Engineer: The target is a GIY-YIG nuclease family protein from Alkalimarinus: MSESSSSSWWVYLILTESELIYTGIAKDTERRFQEHLATYEGRGTKGAKFFRGHKPLNIIYQEAAQNRSEATRRELMIKKLPRDKKWALANMAEPDSTDVITKAQ

The starting antibody Fv is: VH: EVQLVESGGGLVQPGGSLRLSCAASGFTISDYFMHWVRKAPGKGLEWVARILASSDYTRYADSVKGRFTISADTSKNTAYLQMNSLRAEDTAVYYCSRSKISSGPYLEYWGQGTLVTVSS VL: DIQMTQSPSSLSASVGDRVTITCRASQDIESLLAWYQEKPGKAPKLLIYSADTLQSGVPSRFSGSRSGTDFTLTISSLQPEDFATYYCQQGYGTPFTFGQGTKVEIK

Predicted starting complex, target first:
Amino acid sequence: MSESSSSSWWVYLILTESELIYTGIAKDTERRFQEHLATYEGRGTKGAKFFRGHKPLNIIYQEAAQNRSEATRRELMIKKLPRDKKWALANMAEPDSTDVITKAQ
Amino acid sequence: EVQLVESGGGLVQPGGSLRLSCAASGFTISDYFMHWVRKAPGKGLEWVARILASSDYTRYADSVKGRFTISADTSKNTAYLQMNSLRAEDTAVYYCSRSKISSGPYLEYWGQGTLVTVSS
Amino acid sequence: DIQMTQSPSSLSASVGDRVTITCRASQDIESLLAWYQEKPGKAPKLLIYSADTLQSGVPSRFSGSRSGTDFTLTISSLQPEDFATYYCQQGYGTPFTFGQGTKVEIK
């Protein structure tokens, strides 16, 4: 029996409409994505301010961290990467069909 | 065995319209960006348009904005290019391709193309 | 729009030759560049993405490199099946522009 990842912290990447890649952390990346999308659409204020001007399209990558402190350290490292390296990270994470699918509206 | 099959090309007069189809098999288009790229006689490749197939988010080359519309029907696993107000310079072989959402816009599979000829 | 200037426009080479094709971007595009091979009567084929990463199934004689905004495709030992036209393409932003192409012909 593996432990549930629902209690883990995640570091994630979101591709935007404008070809930017946003880095964040959350316990529930799908809920966090919906908060960001709602912020872009003017339906809420819980998402990051970045998404007031940038439409989130997809979570393109996520990785588990053991706790928030480790997630924060990893987030800071990933944020400093150029966009091509953020994409390379996402592409290396497995050519499986889908990890997360955005719900663009 | 990813396959992309373009259809709908043909001869059309200037000012006319044509709709291209790109039928996909071996994958689900809703997980990808779908693209159109064209090659005019004696010229190189020109990227035309893309769509995030799970939504209606689109981008176009300036040369076709306002005249061409890319769309997708995920229930038919098919992308489309509606071409209106066609001009002689739109004469080309039109290719359909895909790129992964989780990587850059690298066109990893291409169909064999469909010829569009715009002539009087 | 980001312009991609490819050189040479054509070259003649013999089987076994080392072939080098260059592509220059009109602005910084990071390593967001792909190389494609096009043979007559066939669709283009992705060879290299992210400037230097070989696509699955592509022979190791193909390689790519980047120096600033200059990108290079190298074929270390040209084979008969490599006579084709090669295109670079930037993936930094729409429109995703291509170079003009380089035709590699048999000498």

Analyst: Every structure and outcome here is a computed prediction, not a measurement.

Engineer: Numbering sequentially along the heavy (HC) and light (LC) chains, is LC tyrosine 92 to leucine a gain, a loss or no change?

Analyst: A predicted loss. In CDR-L3, Tyr92 rests against target Arg83 and hydrogen-bonds to it through its own backbone. Leucine yields no reliable pose. It could still make a backbone bond, so the missing aromatic ring is the likelier cause.

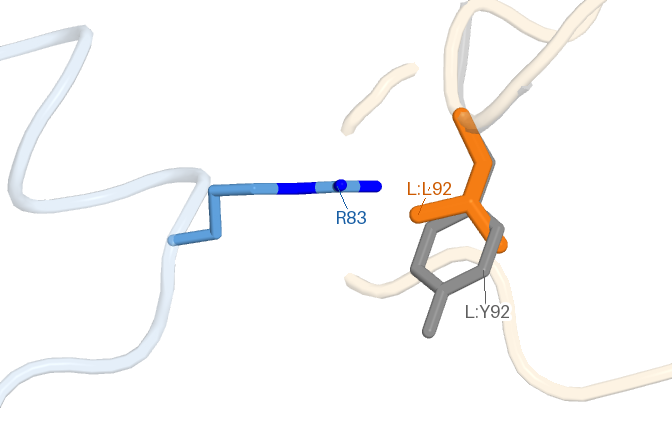
LC tyrosine 92 to leucine, overlaid on the earlier pose near target Arg83, with the old side chain gray, the new orange and target residues blue. Here and below, any dashes link polar atoms that lie close in one sampled model; the text counts only contacts that most of the models share.

Engineer: How do HC aspartate 31 to asparagine, HC isoleucine 101 to threonine and LC glycine 93 to isoleucine together change affinity?

Analyst: They probably lower it. HC Asp31 in CDR-H1 grazes target Ser97 and Thr98, HC Ile101 in CDR-H3 lies against target Asn58, and LC Gly93 in CDR-L3 has no stable contact. The candidate cannot be placed confidently, and no single substitution can be blamed.

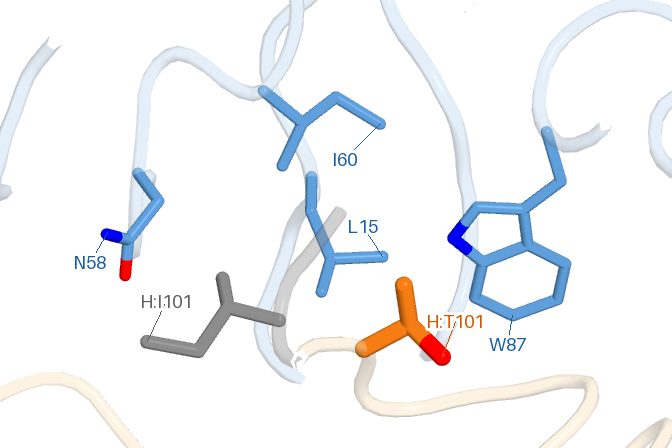
HC isoleucine 101 to threonine, overlaid on the earlier pose near target Leu15, Asn58, Ile60 and Trp87.

Engineer: What is the net effect of HC arginine 59 to glutamate?

Analyst: A predicted gain, making this the incumbent. Arg59 in CDR-H2 hydrogen-bonds to the backbone of target Glu17, which glutamate only brushes. That hardly explains a gain, but the pose also shifts. HC Phe33 leaves target Leu15, while HC Ile101 reaches target Ile60, HC Ser102 meets target Ala90, and HC Ser103 hydrogen-bonds to target Asn91. The benefit may come from reseating CDR-H3.

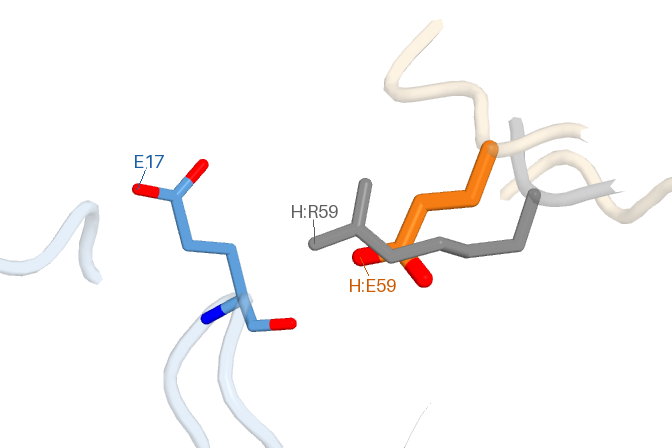
HC arginine 59 to glutamate, with target Glu17.

Engineer: Gain, loss or no change from HC lysine 100 to arginine?

Analyst: Essentially no predicted change, so lysine stays. This CDR-H3 residue goes from skimming target Pro95 to forming a salt bridge with target Asp99. A new charge pair need not help, perhaps because an exposed one competes with water.

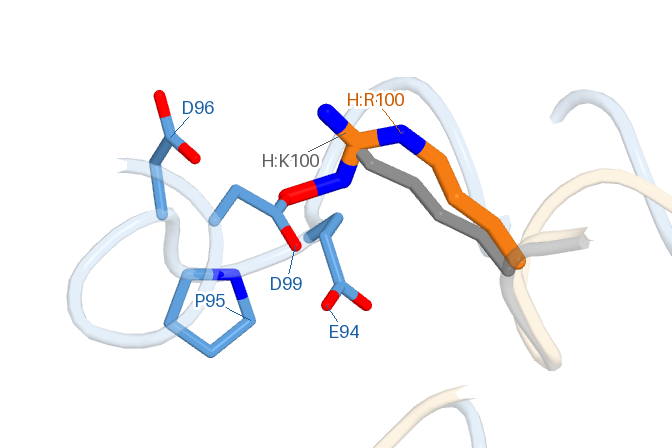
HC lysine 100 to arginine, with target Glu94, Pro95, Asp96 and Asp99.

Engineer: How does HC serine 30 to alanine change affinity?

Analyst: It probably leaves it unchanged, and the incumbent stands. Neither residue at this CDR-H1 position holds a lasting contact. HC Phe33 returns to target Leu15, without evident benefit.

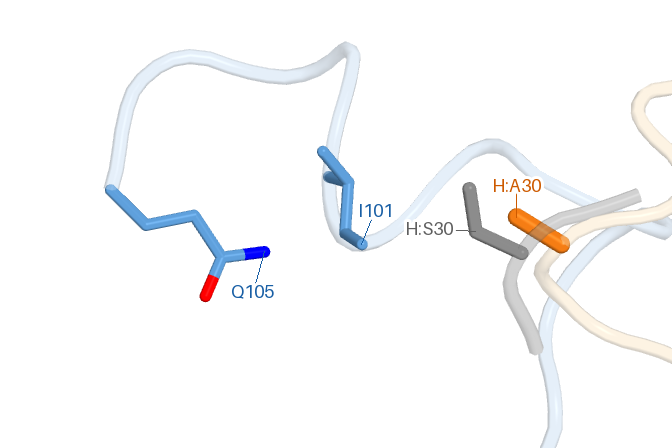
HC serine 30 to alanine, with target Ile101 and Gln105.

Engineer: What is the net effect of HC isoleucine 101 to threonine alone?

Analyst: A net gain in modelled binding, and it is kept. Isoleucine sits against target Asn58 and Ile60. Threonine nestles against target Leu15 and Asn58, hydrogen-bonds to Asn58, and bonds through its backbone to target Trp87, although HC Ser102 loses its backbone bond to target Asn91. Threonine is branched like isoleucine, but smaller and with a hydroxyl, which plausibly suits this partly polar spot. The earlier combination hid that benefit.

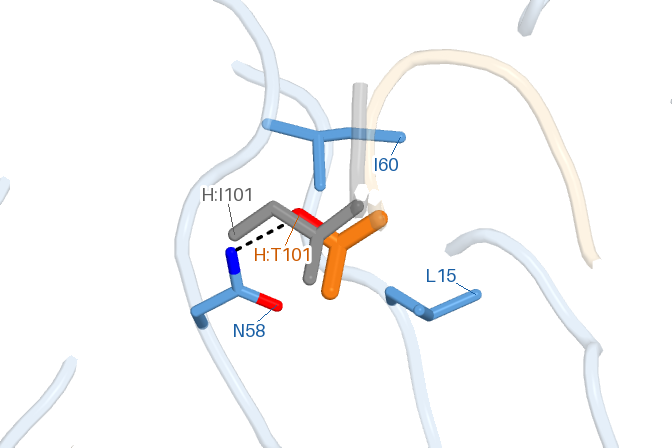
HC isoleucine 101 to threonine, with target Leu15, Asn58 and Ile60.

Engineer: On this background, gain, loss or no change from HC lysine 100 to arginine?

Analyst: A predicted gain, carried forward. Lys100 now forms a salt bridge with target Glu94, and arginine's broader charged group engages both Glu94 and Asp96. HC Ser55 also picks up contacts with target Lys55 and Leu57. Since this substitution was neutral before, HC Thr101 seems to position the loop where arginine is useful.

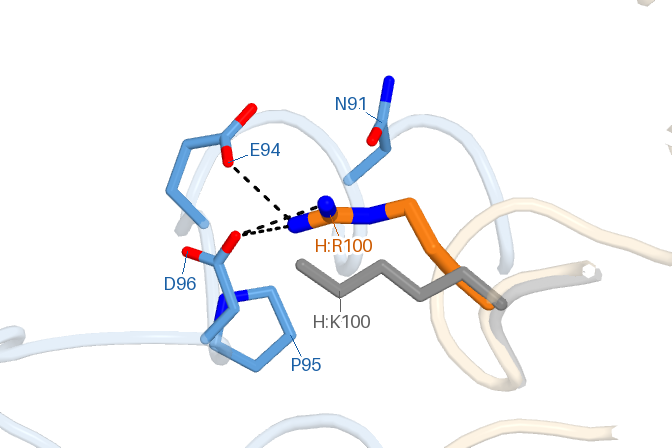
HC lysine 100 to arginine, with target Asn91, Glu94, Pro95 and Asp96.

Engineer: How does LC glycine 93 to isoleucine alone change affinity?

Analyst: It probably lowers it sharply. Gly93 just reaches target Glu19, and isoleucine leaves no dependable pose. A branched side chain may crowd CDR-L3 in its present form, or restrict a backbone that glycine leaves flexible.

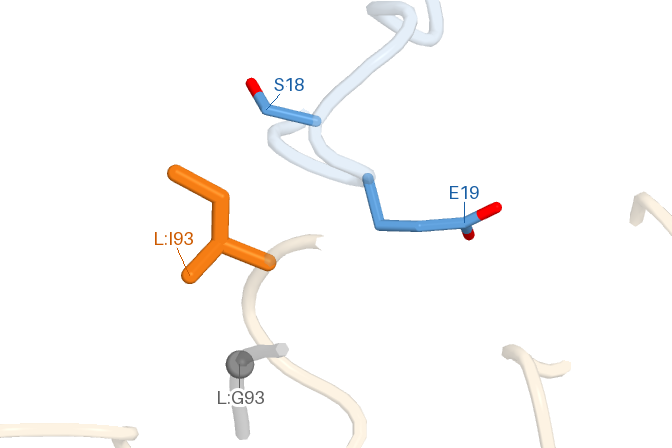
LC glycine 93 to isoleucine, with target Ser18 and Glu19.

Engineer: What is the net effect of LC serine 31 to glutamine?

Analyst: A large predicted loss. Ser31 in CDR-L1 fits against target Asp84 and hydrogen-bonds to it. With glutamine the antibody adopts a different pose, where this residue only grazes target Met92. Glutamine can donate hydrogen bonds too, but is presumably too long for so close a partner.

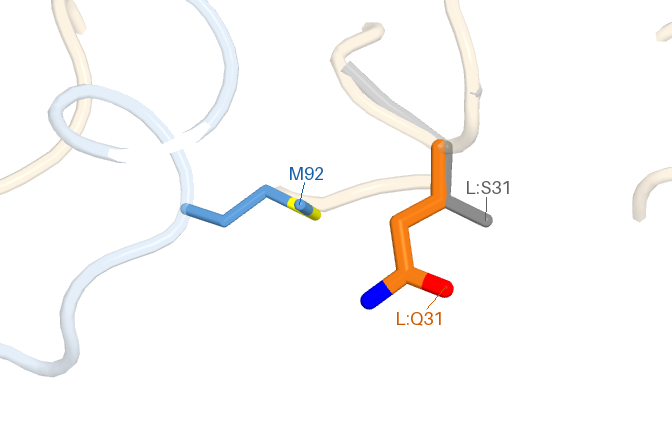
LC serine 31 to glutamine near target Met92, with the old binder overlaid on the new pose.

Engineer: Gain, loss or no change from HC threonine 101 to tyrosine?

Analyst: A heavy predicted loss. Threonine's contacts with target Leu15, Asn58 and Trp87 give way to an uncertain pose. Tyrosine retains a hydroxyl, but at the end of a ring that probably does not fit.

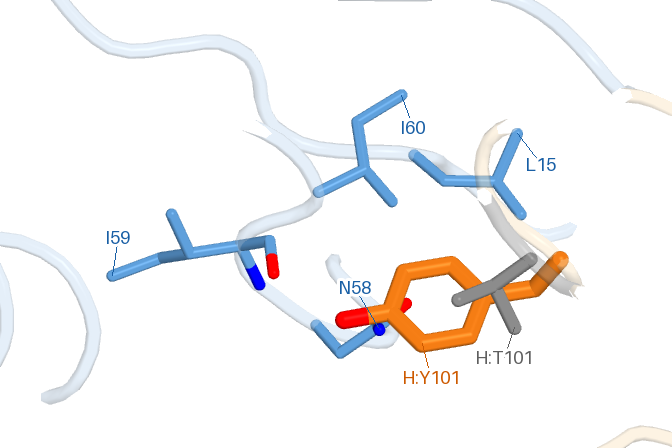
HC threonine 101 to tyrosine, overlaid on the earlier pose near target Leu15, Asn58, Ile59 and Ile60.

Engineer: How does HC threonine 101 to histidine change affinity?

Analyst: It probably lowers it greatly, again without a trustworthy pose. Histidine could in principle hydrogen-bond to target Asn58, so polarity alone seems insufficient. Isoleucine is accommodated, threonine does better and both rings fare badly, suggesting a tight site for a compact, branched residue.

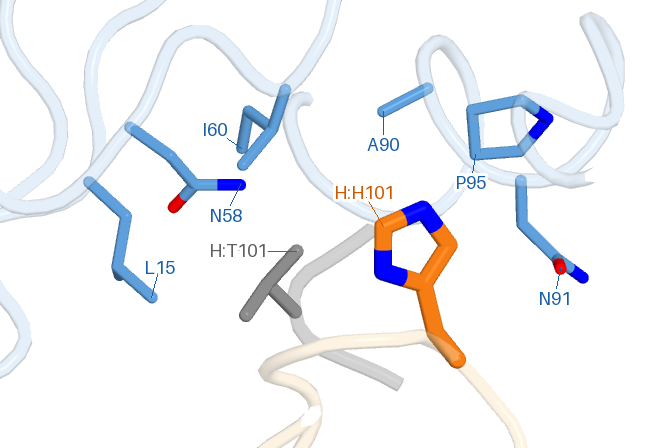
HC threonine 101 to histidine, overlaid on the earlier pose near target Leu15, Asn58, Ile60, Ala90, Asn91 and Pro95.

Engineer: What is the net effect of HC serine 55 to tryptophan?

Analyst: A net loss in predicted binding. Ser55 in CDR-H2 bonds through its backbone to target Lys55, lies against target Leu57 and hydrogen-bonds to that leucine's backbone. Tryptophan instead rests on target Ile60 in a different pose, suggesting its bulk cannot fit the original arrangement.

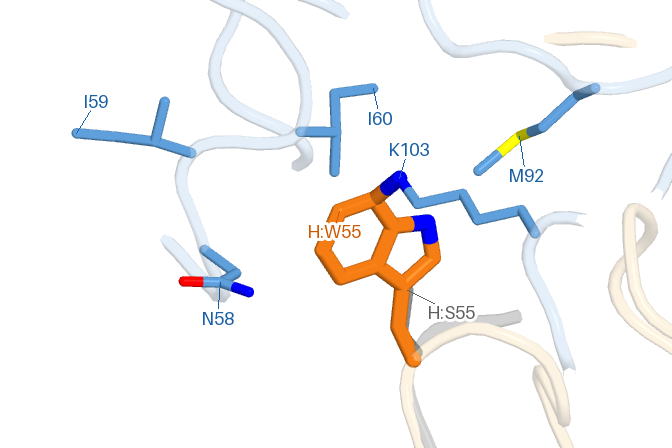
HC serine 55 to tryptophan near target Asn58, Ile59, Ile60, Met92 and Lys103, with the old binder overlaid on the new pose.

Engineer: Gain, loss or no change from HC serine 55 to alanine?

Analyst: A predicted gain, and a new incumbent. Alanine gives up the hydroxyl's bond but keeps the backbone bond to target Lys55 and the contact with Leu57. HC Arg100 also gains a hydrogen bond to target Asn91. Small size apparently matters more than the hydroxyl, and a methyl suits a leucine neighbor.

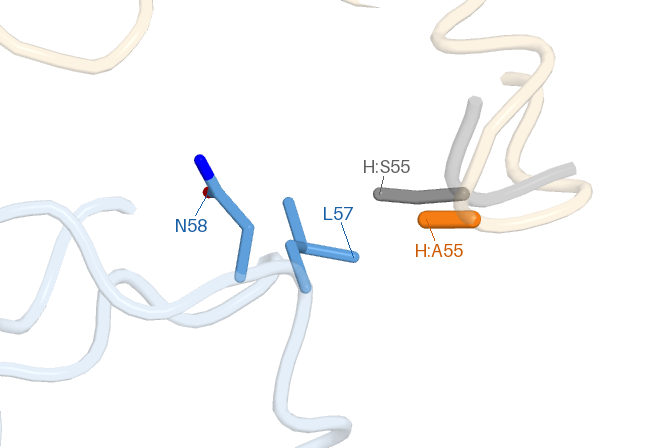
HC serine 55 to alanine, with target Leu57 and Asn58.

Engineer: How does HC tyrosine 32 to lysine change affinity?

Analyst: It probably lowers it. Tyr32 in CDR-H1 only skims target Ser97, and lysine finds no steady partner. Yet the pose shifts and, despite some new contacts, the bonds from HC Arg50 to target Glu17 and HC Arg100 to target Asn91 disappear, as does HC Thr101's contact with target Leu15. The ring may support the binding loops indirectly.

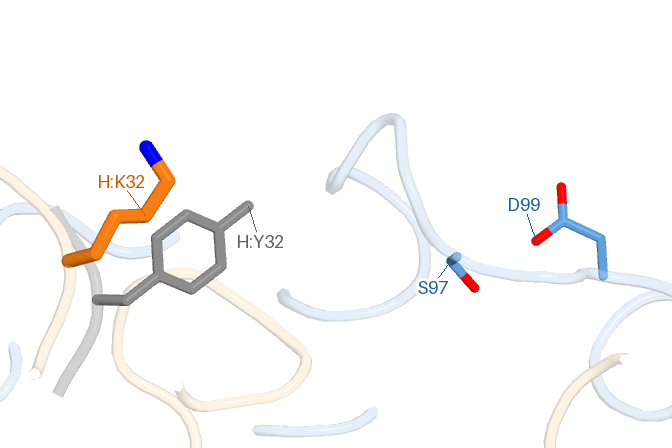
HC tyrosine 32 to lysine, with target Ser97 and Asp99.

Engineer: What is the net effect of combining HC glutamate 59 to arginine, LC glycine 93 to isoleucine and LC phenylalanine 96 to leucine?

Analyst: A predicted gain, and all are kept. The restored HC Arg59 regains its bond to target Glu17's backbone and adds a salt bridge. LC Ile93 lightly touches target Glu19 and Arg83, while LC Leu96, also in CDR-L3, gives up phenylalanine's contact with Glu19. Elsewhere, HC Phe33 moves from target Leu57 to Leu15, and HC Ser103's backbone bonds to target Trp87. The smaller Leu96 might make room for Ile93, so costly on its own, but the contributions cannot be separated.

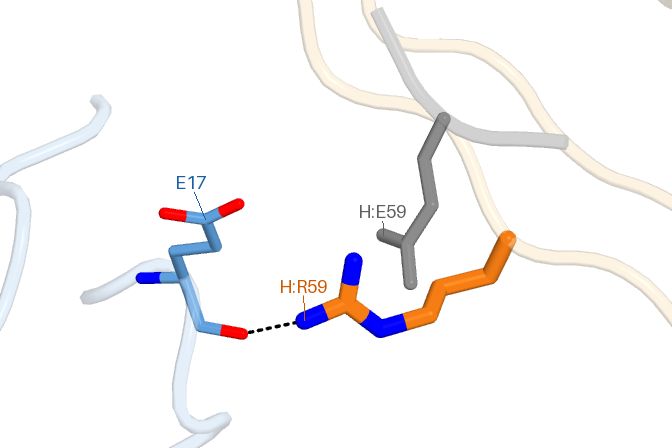
HC glutamate 59 to arginine, with target Glu17.

Engineer: Gain, loss or no change from HC phenylalanine 33 to methionine?

Analyst: A predicted loss. Phe33 in CDR-H1 presses against target Leu15, which methionine scarcely reaches. The pose shifts, and although HC Arg100 gains a salt bridge with target Asp96, HC Leu52 leaves target Leu57 and HC Thr101 loses target Asn58. A rigid ring probably braces this patch better than a flexible chain.

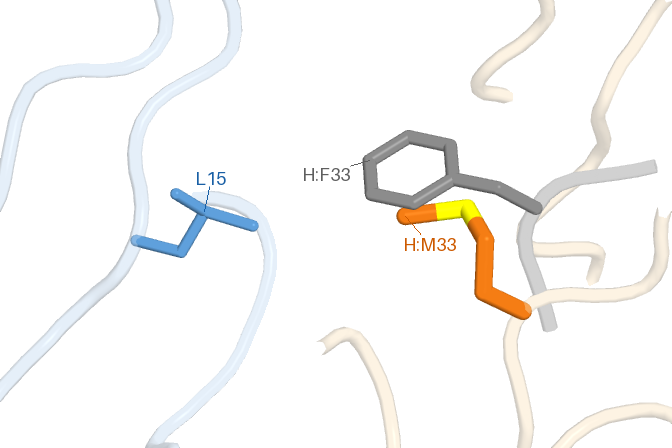
HC phenylalanine 33 to methionine, with target Leu15.

Engineer: Which candidate is best overall?

Analyst: The incumbent, with HC Ala55, Arg100 and Thr101, LC Ile93 and Leu96, and the original HC Arg59. Its modelled interface is confident, and it is predicted to bind far better than the start: VH: EVQLVESGGGLVQPGGSLRLSCAASGFTISDYFMHWVRKAPGKGLEWVARILASADYTRYADSVKGRFTISADTSKNTAYLQMNSLRAEDTAVYYCSRSRTSSGPYLEYWGQGTLVTVSS VL: DIQMTQSPSSLSASVGDRVTITCRASQDIESLLAWYQEKPGKAPKLLIYSADTLQSGVPSRFSGSRSGTDFTLTISSLQPEDFATYYCQQGYITPLTFGQGTKVEIK

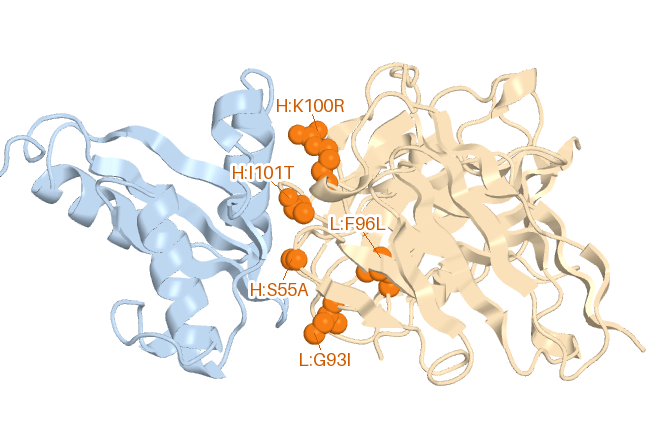
The final complex, with the target pale blue, the binder pale orange and side chains that differ from the start as orange spheres.

Engineer: What does this target want from a binder?

Analyst: The predictions favor hydrophobic cover for target Leu15 and Leu57, from an aromatic HC Phe33, HC Leu52 and Tyr57, and a small HC Ala55. They favor a compact, polar HC Thr101 at target Asn58, with HC Ser102, Ser103 and Pro105 along the helix bearing target Trp87 and Asn91. HC Arg50, Arg59 and Arg100 pair with target Glu19, Glu17 and Glu94 respectively, though the value of arginine at 59 and 100 appears to depend on context.

On the LC, they favor a short hydrogen-bond donor at 31 for target Asp84 and an aromatic at 92 for target Arg83, with Leu32 against target Trp87 and Thr94 bonding to target Glu19. They disfavor rings at HC 101, bulk at HC 55, a longer side chain at LC 31, replacing the rings at HC 32 and 33, and LC Ile93 without its accompanying substitutions.